# Reading a minibinder's interface with a phage protein

The target is a phage protein, or possibly one domain of it: MKVTLPKTLDEKVFISPDEMESDKVYSFGPILAAKTNTDGIISVDSRDNDVVPFDDDGAFYEWLSDNNLPVNGELTPYQMQIIIK

The starting design is a 70-residue minibinder: SPALEARAAMLISLIRRVEEVMDQVRRDGSLSEGEKADILRALGLIRNDLRQMLAFTIQAIEIERAQQNN

Structure prediction before any mutation:
Amino acid sequence: MKVTLPKTLDEKVFISPDEMESDKVYSFGPILAAKTNTDGIISVDSRDNDVVPFDDDGAFYEWLSDNNLPVNGELTPYQMQIIIK
Amino acid sequence: SPALEARAAMLISLIRRVEEVMDQVRRDGSLSEGEKADILRALGLIRNDLRQMLAFTIQAIEIERAQQNN
Repeated sequence: MKVTLPKTLDEKVFISPDEMESDKVYSFGPILAAKTNTDGIISVDSRDNDVVPFDDDGAFYEWLSDNNLPVNGELTPYQMQIIIK
Repeated sequence: SPALEARAAMLISLIRRVEEVMDQVRRDGSLSEGEKADILRALGLIRNDLRQMLAFTIQAIEIERAQQNN
């Protein structure tokens, strides 16, 4: 059995877009997003390979909400071993 | 596992798309050099994440093959 811990590191963080740190990648469901140093956000939609920039965290939040996507993100799951079962 | 192999193929495709967008940003004459650097840094972080996800997926395939009953 592989490690079954679903990232029980004390740093499992659910954050809103305004809380994103610029050196980290976050997962909002199927969306991978990173904050730029100018308060913008670059998103990549793993469902259709669409890459979308946003001018700020508010625009990203509204887009997530309008598209019925999670508005709270977490550090990407690659930092947690993917549990395939 | 077909699911793991499909996930690897999806990650490869997504990485290629991100690299295409990075090239488009590099050639975009409407962006300042500071804007390009900032956008490329964010895309690079995402690409690195995807590469790590792919590496873990490949590793999971290898482990599964080594441990399988069939």

The site centers on nonpolar strand residues of the target: Val25, Leu32, Ala33, Ala34, Ile42 and Val44. Around them lie Asp23, Thr36, Asn37, Asn49, Thr76 and Tyr78. The binder's second helix crosses this patch, while its first helix meets target Val44, Ser46, Asn49 and Val51.

Every structure and binding outcome here is predicted by computation, not measured. Each variant mutates the working design, which is the best binder so far.

## Variant 1: Val18→Phe + Leu45→Val

Binder Val18, in the first helix, touches target Val44; binder Leu45, in the second, touches target Asp23. Does binding survive phenylalanine at 18 and valine at 45 intact?

Prediction: No, it weakens sharply, and the starting design stays. No reliable complex emerges. Phenylalanine may crowd the interface, or valine may reach too little of it.

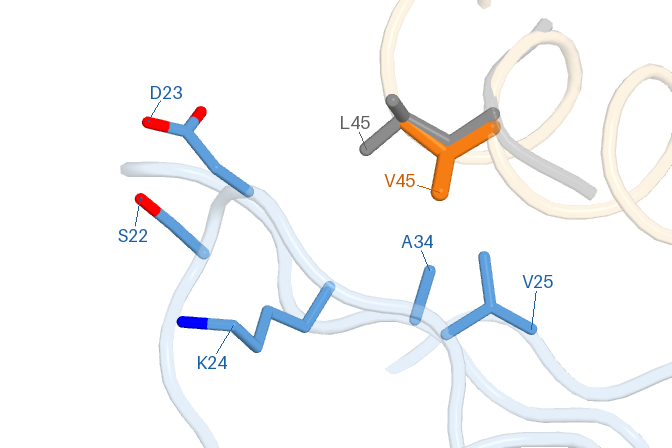
Leu45→Val overlaid on the earlier pose, with the old side chain gray, the new one orange, and target residues, including Asp23 and Val25, blue. In every panel, a dashed line is a polar contact in that particular model; the text goes by what most predictions agree on, which may be fewer bonds.

## Variant 2: Ile46→Val + Leu50→Phe

In the binder's second helix, Ile46 spans the nonpolar patch and Leu50 meets target Leu32. Would a smaller valine and a larger phenylalanine, respectively, improve, impair or maintain binding?

Prediction: Likely impair it severely, so both are dropped. The binder finds no dependable placement. A gap at 46 or crowding at 50 could be responsible.

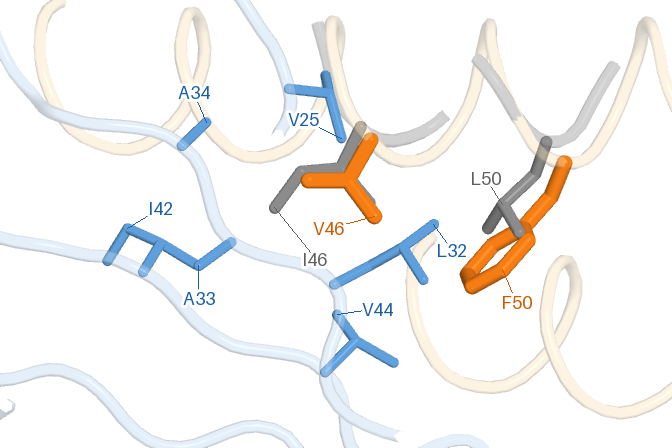
Ile46→Val + Leu50→Phe beside target Leu32, Ile42 and Val44.

## Variant 3: Leu45→Lys

Binder Leu45 rests against target Asp23. With lysine here, would the complex be more or less stable?

Prediction: Much less stable, so leucine stays. Although lysine could in principle pair with aspartate, no convincing complex forms. Leucine's nonpolar bulk may matter more than a complementary charge.

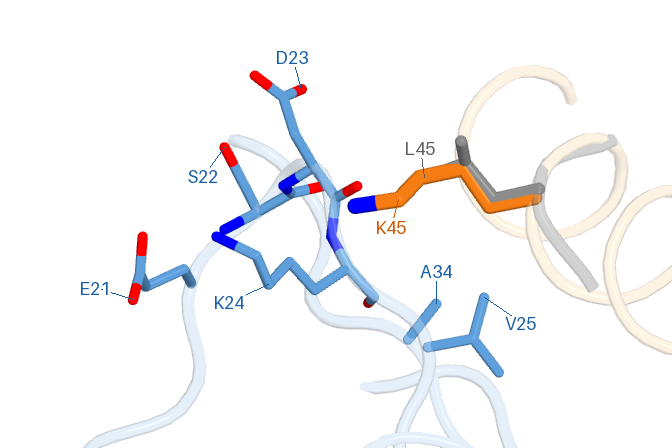
Leu45→Lys overlaid on the earlier pose, near target Glu21, Asp23 and Val25.

## Variant 4: Ile46→Gln + Ile63→Glu

Binder Ile46 sits on the nonpolar patch, while Ile63, farther along the same helix, has no lasting target contact. What's the likely effect of making both polar?

Prediction: Likely a large loss in binding, and neither is kept. The binder's placement is uncertain. Burying glutamine's amide among nonpolar groups is a plausible cost, though an effect from position 63 cannot be excluded.

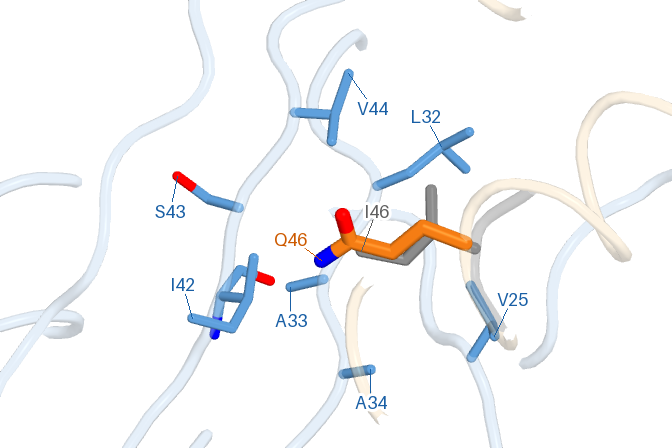
Ile46→Gln overlaid on the earlier pose, near target Leu32, Ile42 and Val44.

## Variant 5: Arg17→Pro + Val18→Leu

Binder Arg17 and Val18 touch target Asn49 and Val44, respectively. Any binding penalty from proline at 17 and leucine at 18?

Prediction: Yes, a heavy one, and the pair is discarded. No trustworthy complex appears. Proline lacks the backbone hydrogen that helices use for bonding and may distort the first helix; leucine could also contribute.

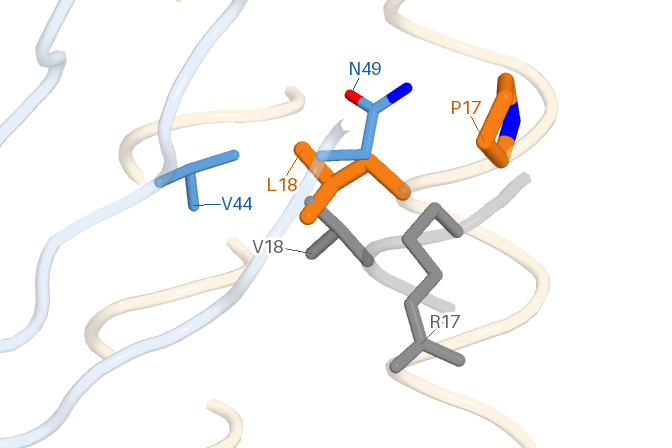
Arg17→Pro + Val18→Leu beside target Val44 and Asn49.

## Variant 6: Ala42→Met + Gln52→Phe

On the binder's second helix, Ala42 meets target Ile42 and Gln52 meets target Tyr78. Does binding survive enlarging both?

Prediction: No, it weakens greatly, so neither carries forward. The bound arrangement is unresolved. Either the long methionine or the rigid phenylalanine ring might exceed the available room.

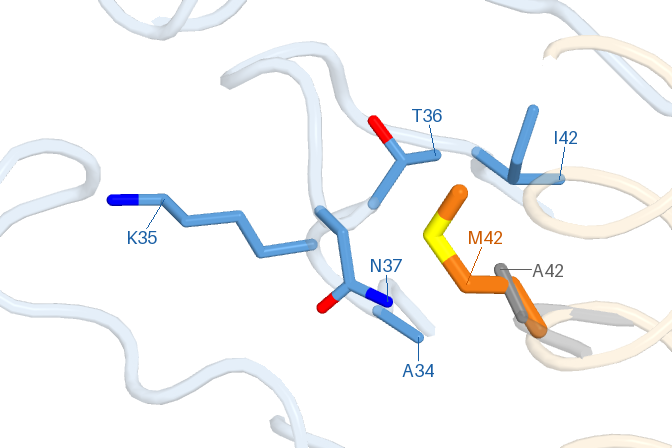
Ala42→Met overlaid on the earlier pose, near target Ala34, Thr36 and Ile42.

## Variant 7: Arg17→Leu + Arg41→Thr

Binder Arg17 lies against target Asn49, and binder Arg41, in the second helix, hydrogen-bonds to the backbone of target Ser22. Would replacing both arginines improve, impair or maintain binding?

Prediction: Likely impair it badly, so both arginines stay. No reliable placement is found. The shorter, uncharged replacements may fail to reach the site's polar rim.

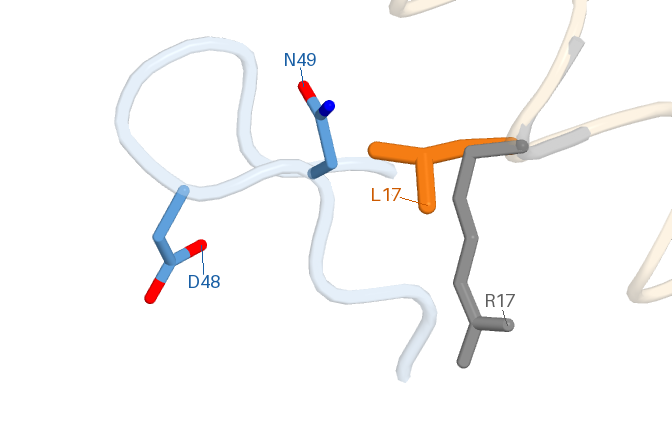
Arg17→Leu overlaid on the earlier pose, near target Asp48 and Asn49.

## Variant 8: Ala42→Lys + Asp49→Leu

Binder Ala42 touches target Ile42. On the same helix, Asp49 contacts target Val25 and Tyr78 and hydrogen-bonds to target Thr76. Would these mutations make the complex more or less stable?

Prediction: Far less stable, and both are dropped. No clear binding mode emerges. Lysine may bury a charge, and leucine's side chain cannot supply aspartate's hydrogen bond.

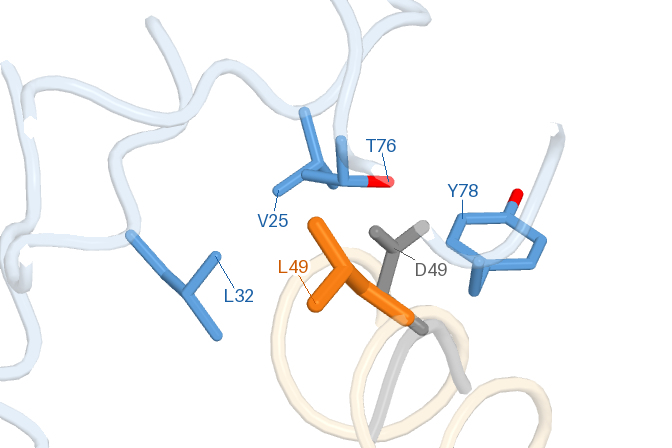
Asp49→Leu overlaid on the earlier pose, near target Val25, Thr76 and Tyr78.

## Variant 9: Arg17→His

Binder Arg17 leans on target Asn49. What's the likely effect of histidine here, with nothing else changed?

Prediction: Likely a major loss in binding, so arginine remains. The complex is no longer well defined. This isolated change suggests that arginine's reach or charge matters, since histidine is shorter and mostly neutral.

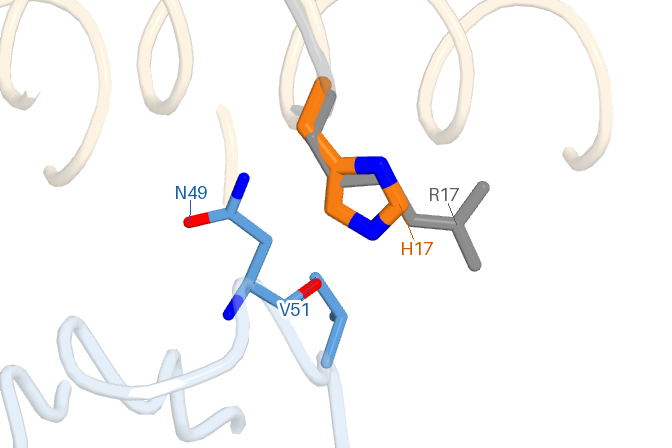
Arg17→His overlaid on the earlier pose, near target Asn49 and Val51.

## Variant 10: Ala42→Val

Binder Ala42 offers only a methyl group to target Ile42. Any binding penalty from valine?

Prediction: None; it's a bonus, and Val42 enters the working design. It touches target Ala34 and Thr36 as well as Ile42, probably filling space that alanine leaves empty.

Nearby, binder Ile39 now meets target Ile42, and binder Asp38 trades a hydrogen bond to target Thr38 for one to Asn37. Binder Ile46 loses contact with target Ala33.

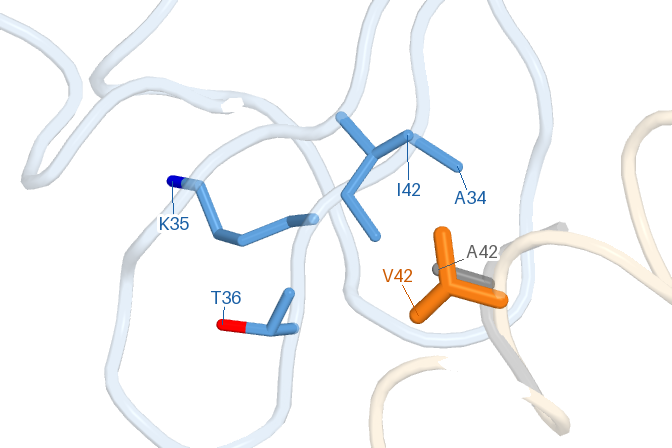
Ala42→Val beside target Ala34, Thr36 and Ile42.

## Variant 11: Leu45→Val + Gln52→Glu

Binder Leu45 and Gln52 contact target Asp23 and Tyr78, respectively. Does binding survive a shorter side chain at 45 and a negative charge at 52?

Prediction: No, it weakens considerably, and the pair is rejected. Both positions keep their partners, but binder Arg41 loses its hydrogen bond to target Ser22, and binder Ile46 loses touch with target Val25 and Leu32. Either mutation may shift how the helix sits.

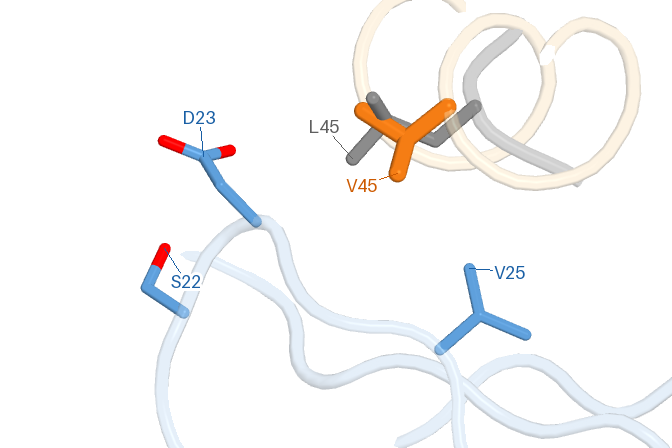
Leu45→Val beside target Ser22, Asp23 and Val25.

## Variant 12: Ile46→Leu + Met53→Gln

Binder Ile46 currently touches target Val25, Leu32, Ala34 and Val44. Two turns along, binder Met53 meets target Leu32 and Thr76. Would leucine at 46 and glutamine at 53 improve, impair or maintain binding?

Prediction: Likely improve it, and both join the working design. Binder Leu46 gives up target Val25 but adds Ala33 and Ile42, while binder Gln53 only grazes target Leu32.

Binder Arg17 gains a salt bridge to target Asp50, and the backbone of binder Leu14 hydrogen-bonds to target Asn49. Binder Val18 loosens from target Val44, and binder Arg41 loses its bond to target Ser22. Leucine's different branching may seat the binder better, but neither mutation can be credited alone.

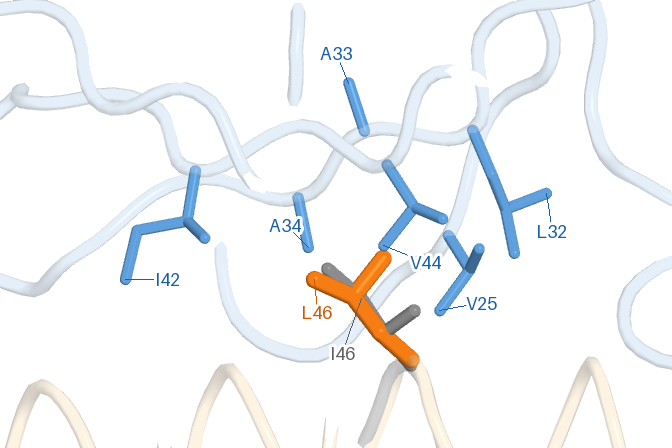
Ile46→Leu beside target Leu32, Ala33, Ala34, Ile42 and Val44.

## Variant 13: Leu46→Tyr

Binder Leu46 nestles among target Leu32, Ala33, Ala34, Ile42 and Val44. With tyrosine here, would the complex be more or less stable?

Prediction: Much less stable, so leucine stays. No credible bound arrangement remains. The ring is probably too bulky, and its hydroxyl may lack a partner.

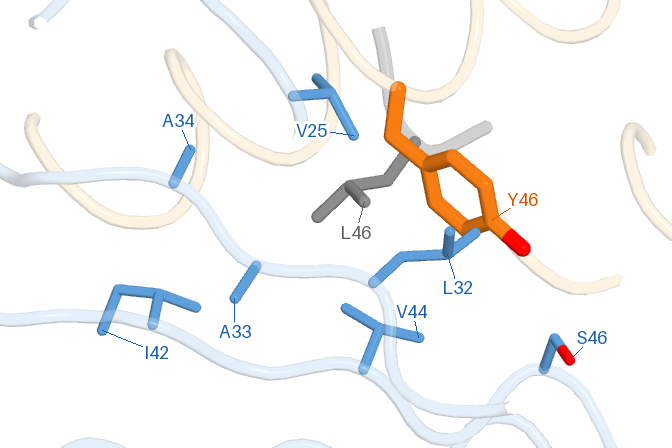
Leu46→Tyr beside target Leu32, Ala34, Ile42 and Val44.

## Variant 14: Ala6→Arg

Binder Ala6, early in the first helix, makes no persistent target contact. What's the likely effect of arginine?

Prediction: Likely no real change, and alanine is retained. Arginine finds no steady partner either, presumably because this position lies outside the interface.

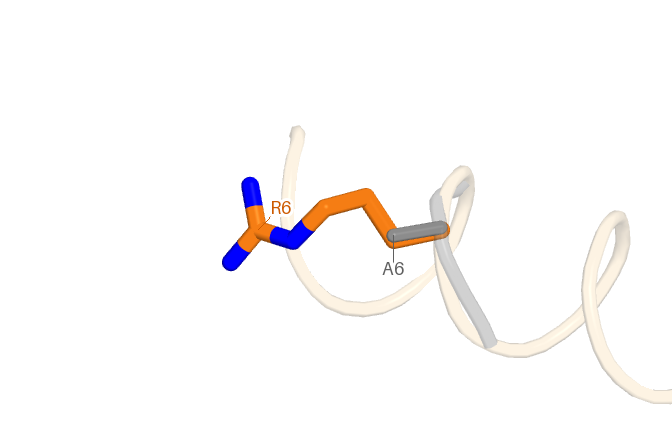
Ala6→Arg, with no target residue close enough to draw.

## Variant 15: Val18→Ile + Asp49→Gly

Binder Val18 now only brushes target Val44 and Val51, while binder Asp49 contacts target Val25 and Tyr78 and hydrogen-bonds to Thr76. Any binding penalty from isoleucine at 18 and glycine at 49?

Prediction: Yes, a steep one, and neither is adopted. Binder Ile18 reaches target Val44, but Gly49 holds none of aspartate's contacts. That loss, perhaps with glycine's tendency to loosen helices, is the likelier cause.

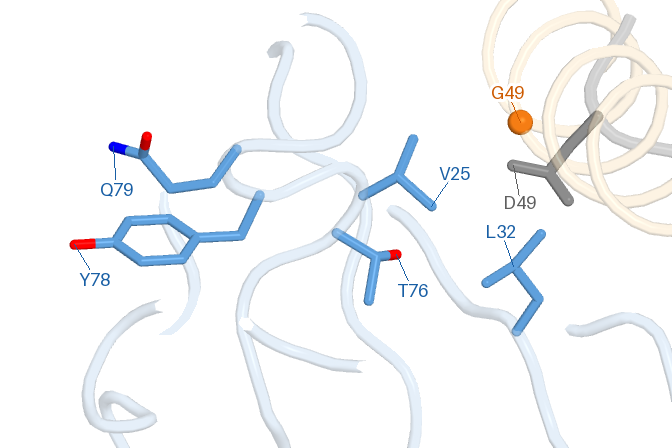
Asp49→Gly beside target Val25, Thr76 and Tyr78.

## Variant 16: Asp49→His + Leu50→Glu

Binder Asp49 engages target Val25, Thr76 and Tyr78, and binder Leu50 rests on target Leu32. Would histidine at 49 and glutamate at 50 improve, impair or maintain binding?

Prediction: Likely impair it greatly, so both are dropped. Histidine keeps the hydrogen bond to target Thr76 but exchanges Tyr78 for Leu32. Glutamate only skims target Leu32 and Val44, a nonpolar surface that probably suits its charge poorly.

Binder Val18 regains target Val44, but binder Leu14 and Arg17 lose their hydrogen bond and salt bridge, respectively.

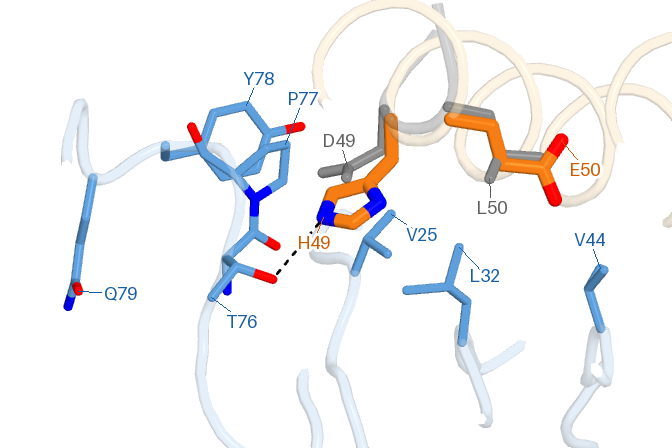
Asp49→His + Leu50→Glu beside target Leu32, Val44, Thr76 and Tyr78.

## Variant 17: Ser30→Ala

Binder Ser30 lies in the loop between the helices, without a regular target partner. Would alanine make the complex more or less stable?

Prediction: About equally stable, so serine stays. Alanine also makes no lasting contact, which likely explains the tolerance. Binder Asp49 picks up target Leu32 without evident benefit.

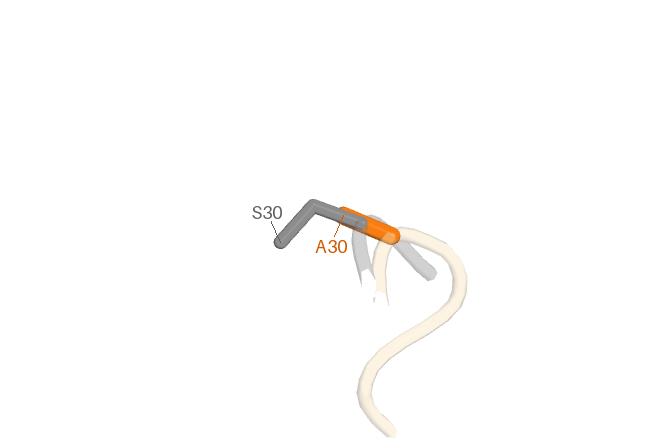
Ser30→Ala, with no target residue near enough to show.

## Variant 18: Ile39→Leu + Phe56→Leu

In the binder's second helix, Ile39 touches target Ile42 and Phe56 just grazes target Gln81. What's the likely effect of leucine at both?

Prediction: Likely no real change, and the working design stands. Binder Leu39 still meets target Ile42, binder Leu56 has no steady partner, and binder Arg41 recovers its bond to target Ser22. The contact lost at 56 seems marginal.

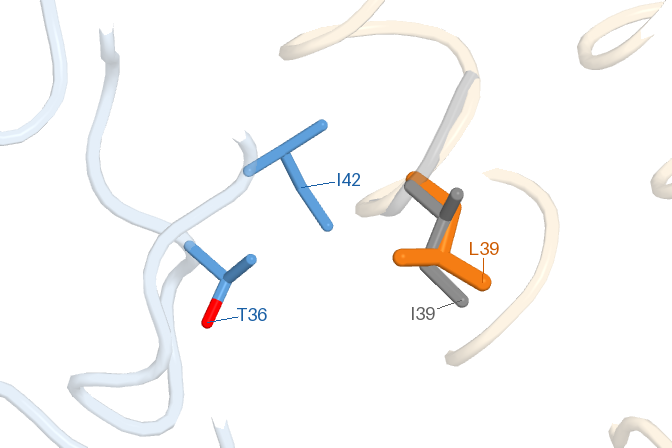
Ile39→Leu beside target Thr36 and Ile42.

## The final design

The best design carries Ala42→Val + Ile46→Leu + Met53→Gln and is predicted to bind far better than the start, with a confidently modelled interface.

Its sequence is: SPALEARAAMLISLIRRVEEVMDQVRRDGSLSEGEKADILRVLGLLRNDLRQQLAFTIQAIEIERAQQNN

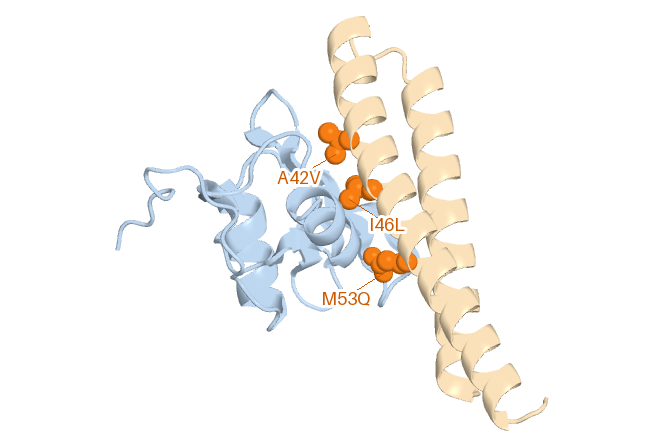
The whole final complex, with the target pale blue, the binder pale orange and side chains that differ from the start as orange spheres.

## What this target wants from a binder

The predictions favor medium-sized aliphatic side chains over the target's nonpolar strands. Binder Val42 fits against target Ala34, Thr36 and Ile42, while binder Leu46, introduced together with Gln53, covers the central patch. Binder Leu45 and Leu50 flank them, and position 39 appears to accept isoleucine or leucine.

At the rim, the predictions favor polar partners. Binder Arg17 pairs with target Asp50, and binder Asp49 hydrogen-bonds to target Thr76. In the final model, binder Arg41 forms a salt bridge with target Asp23 and joins binder Asp38 in bonding to target Asn37. Binder Ser13 and Leu14 hold target Asn49, and binder Gln52 rests on target Tyr78.

The clearest changes to avoid, each predicted to be very costly alone, are histidine at binder position 17, lysine at 45 and tyrosine at 46. Paired mutations argue more tentatively against proline in the first helix, long side chains at 42, smaller or polar ones at 46, replacing Asp49, and a ring or negative charge at 50. The changes tried away from the interface, at 6 and 30, offer no predicted gain.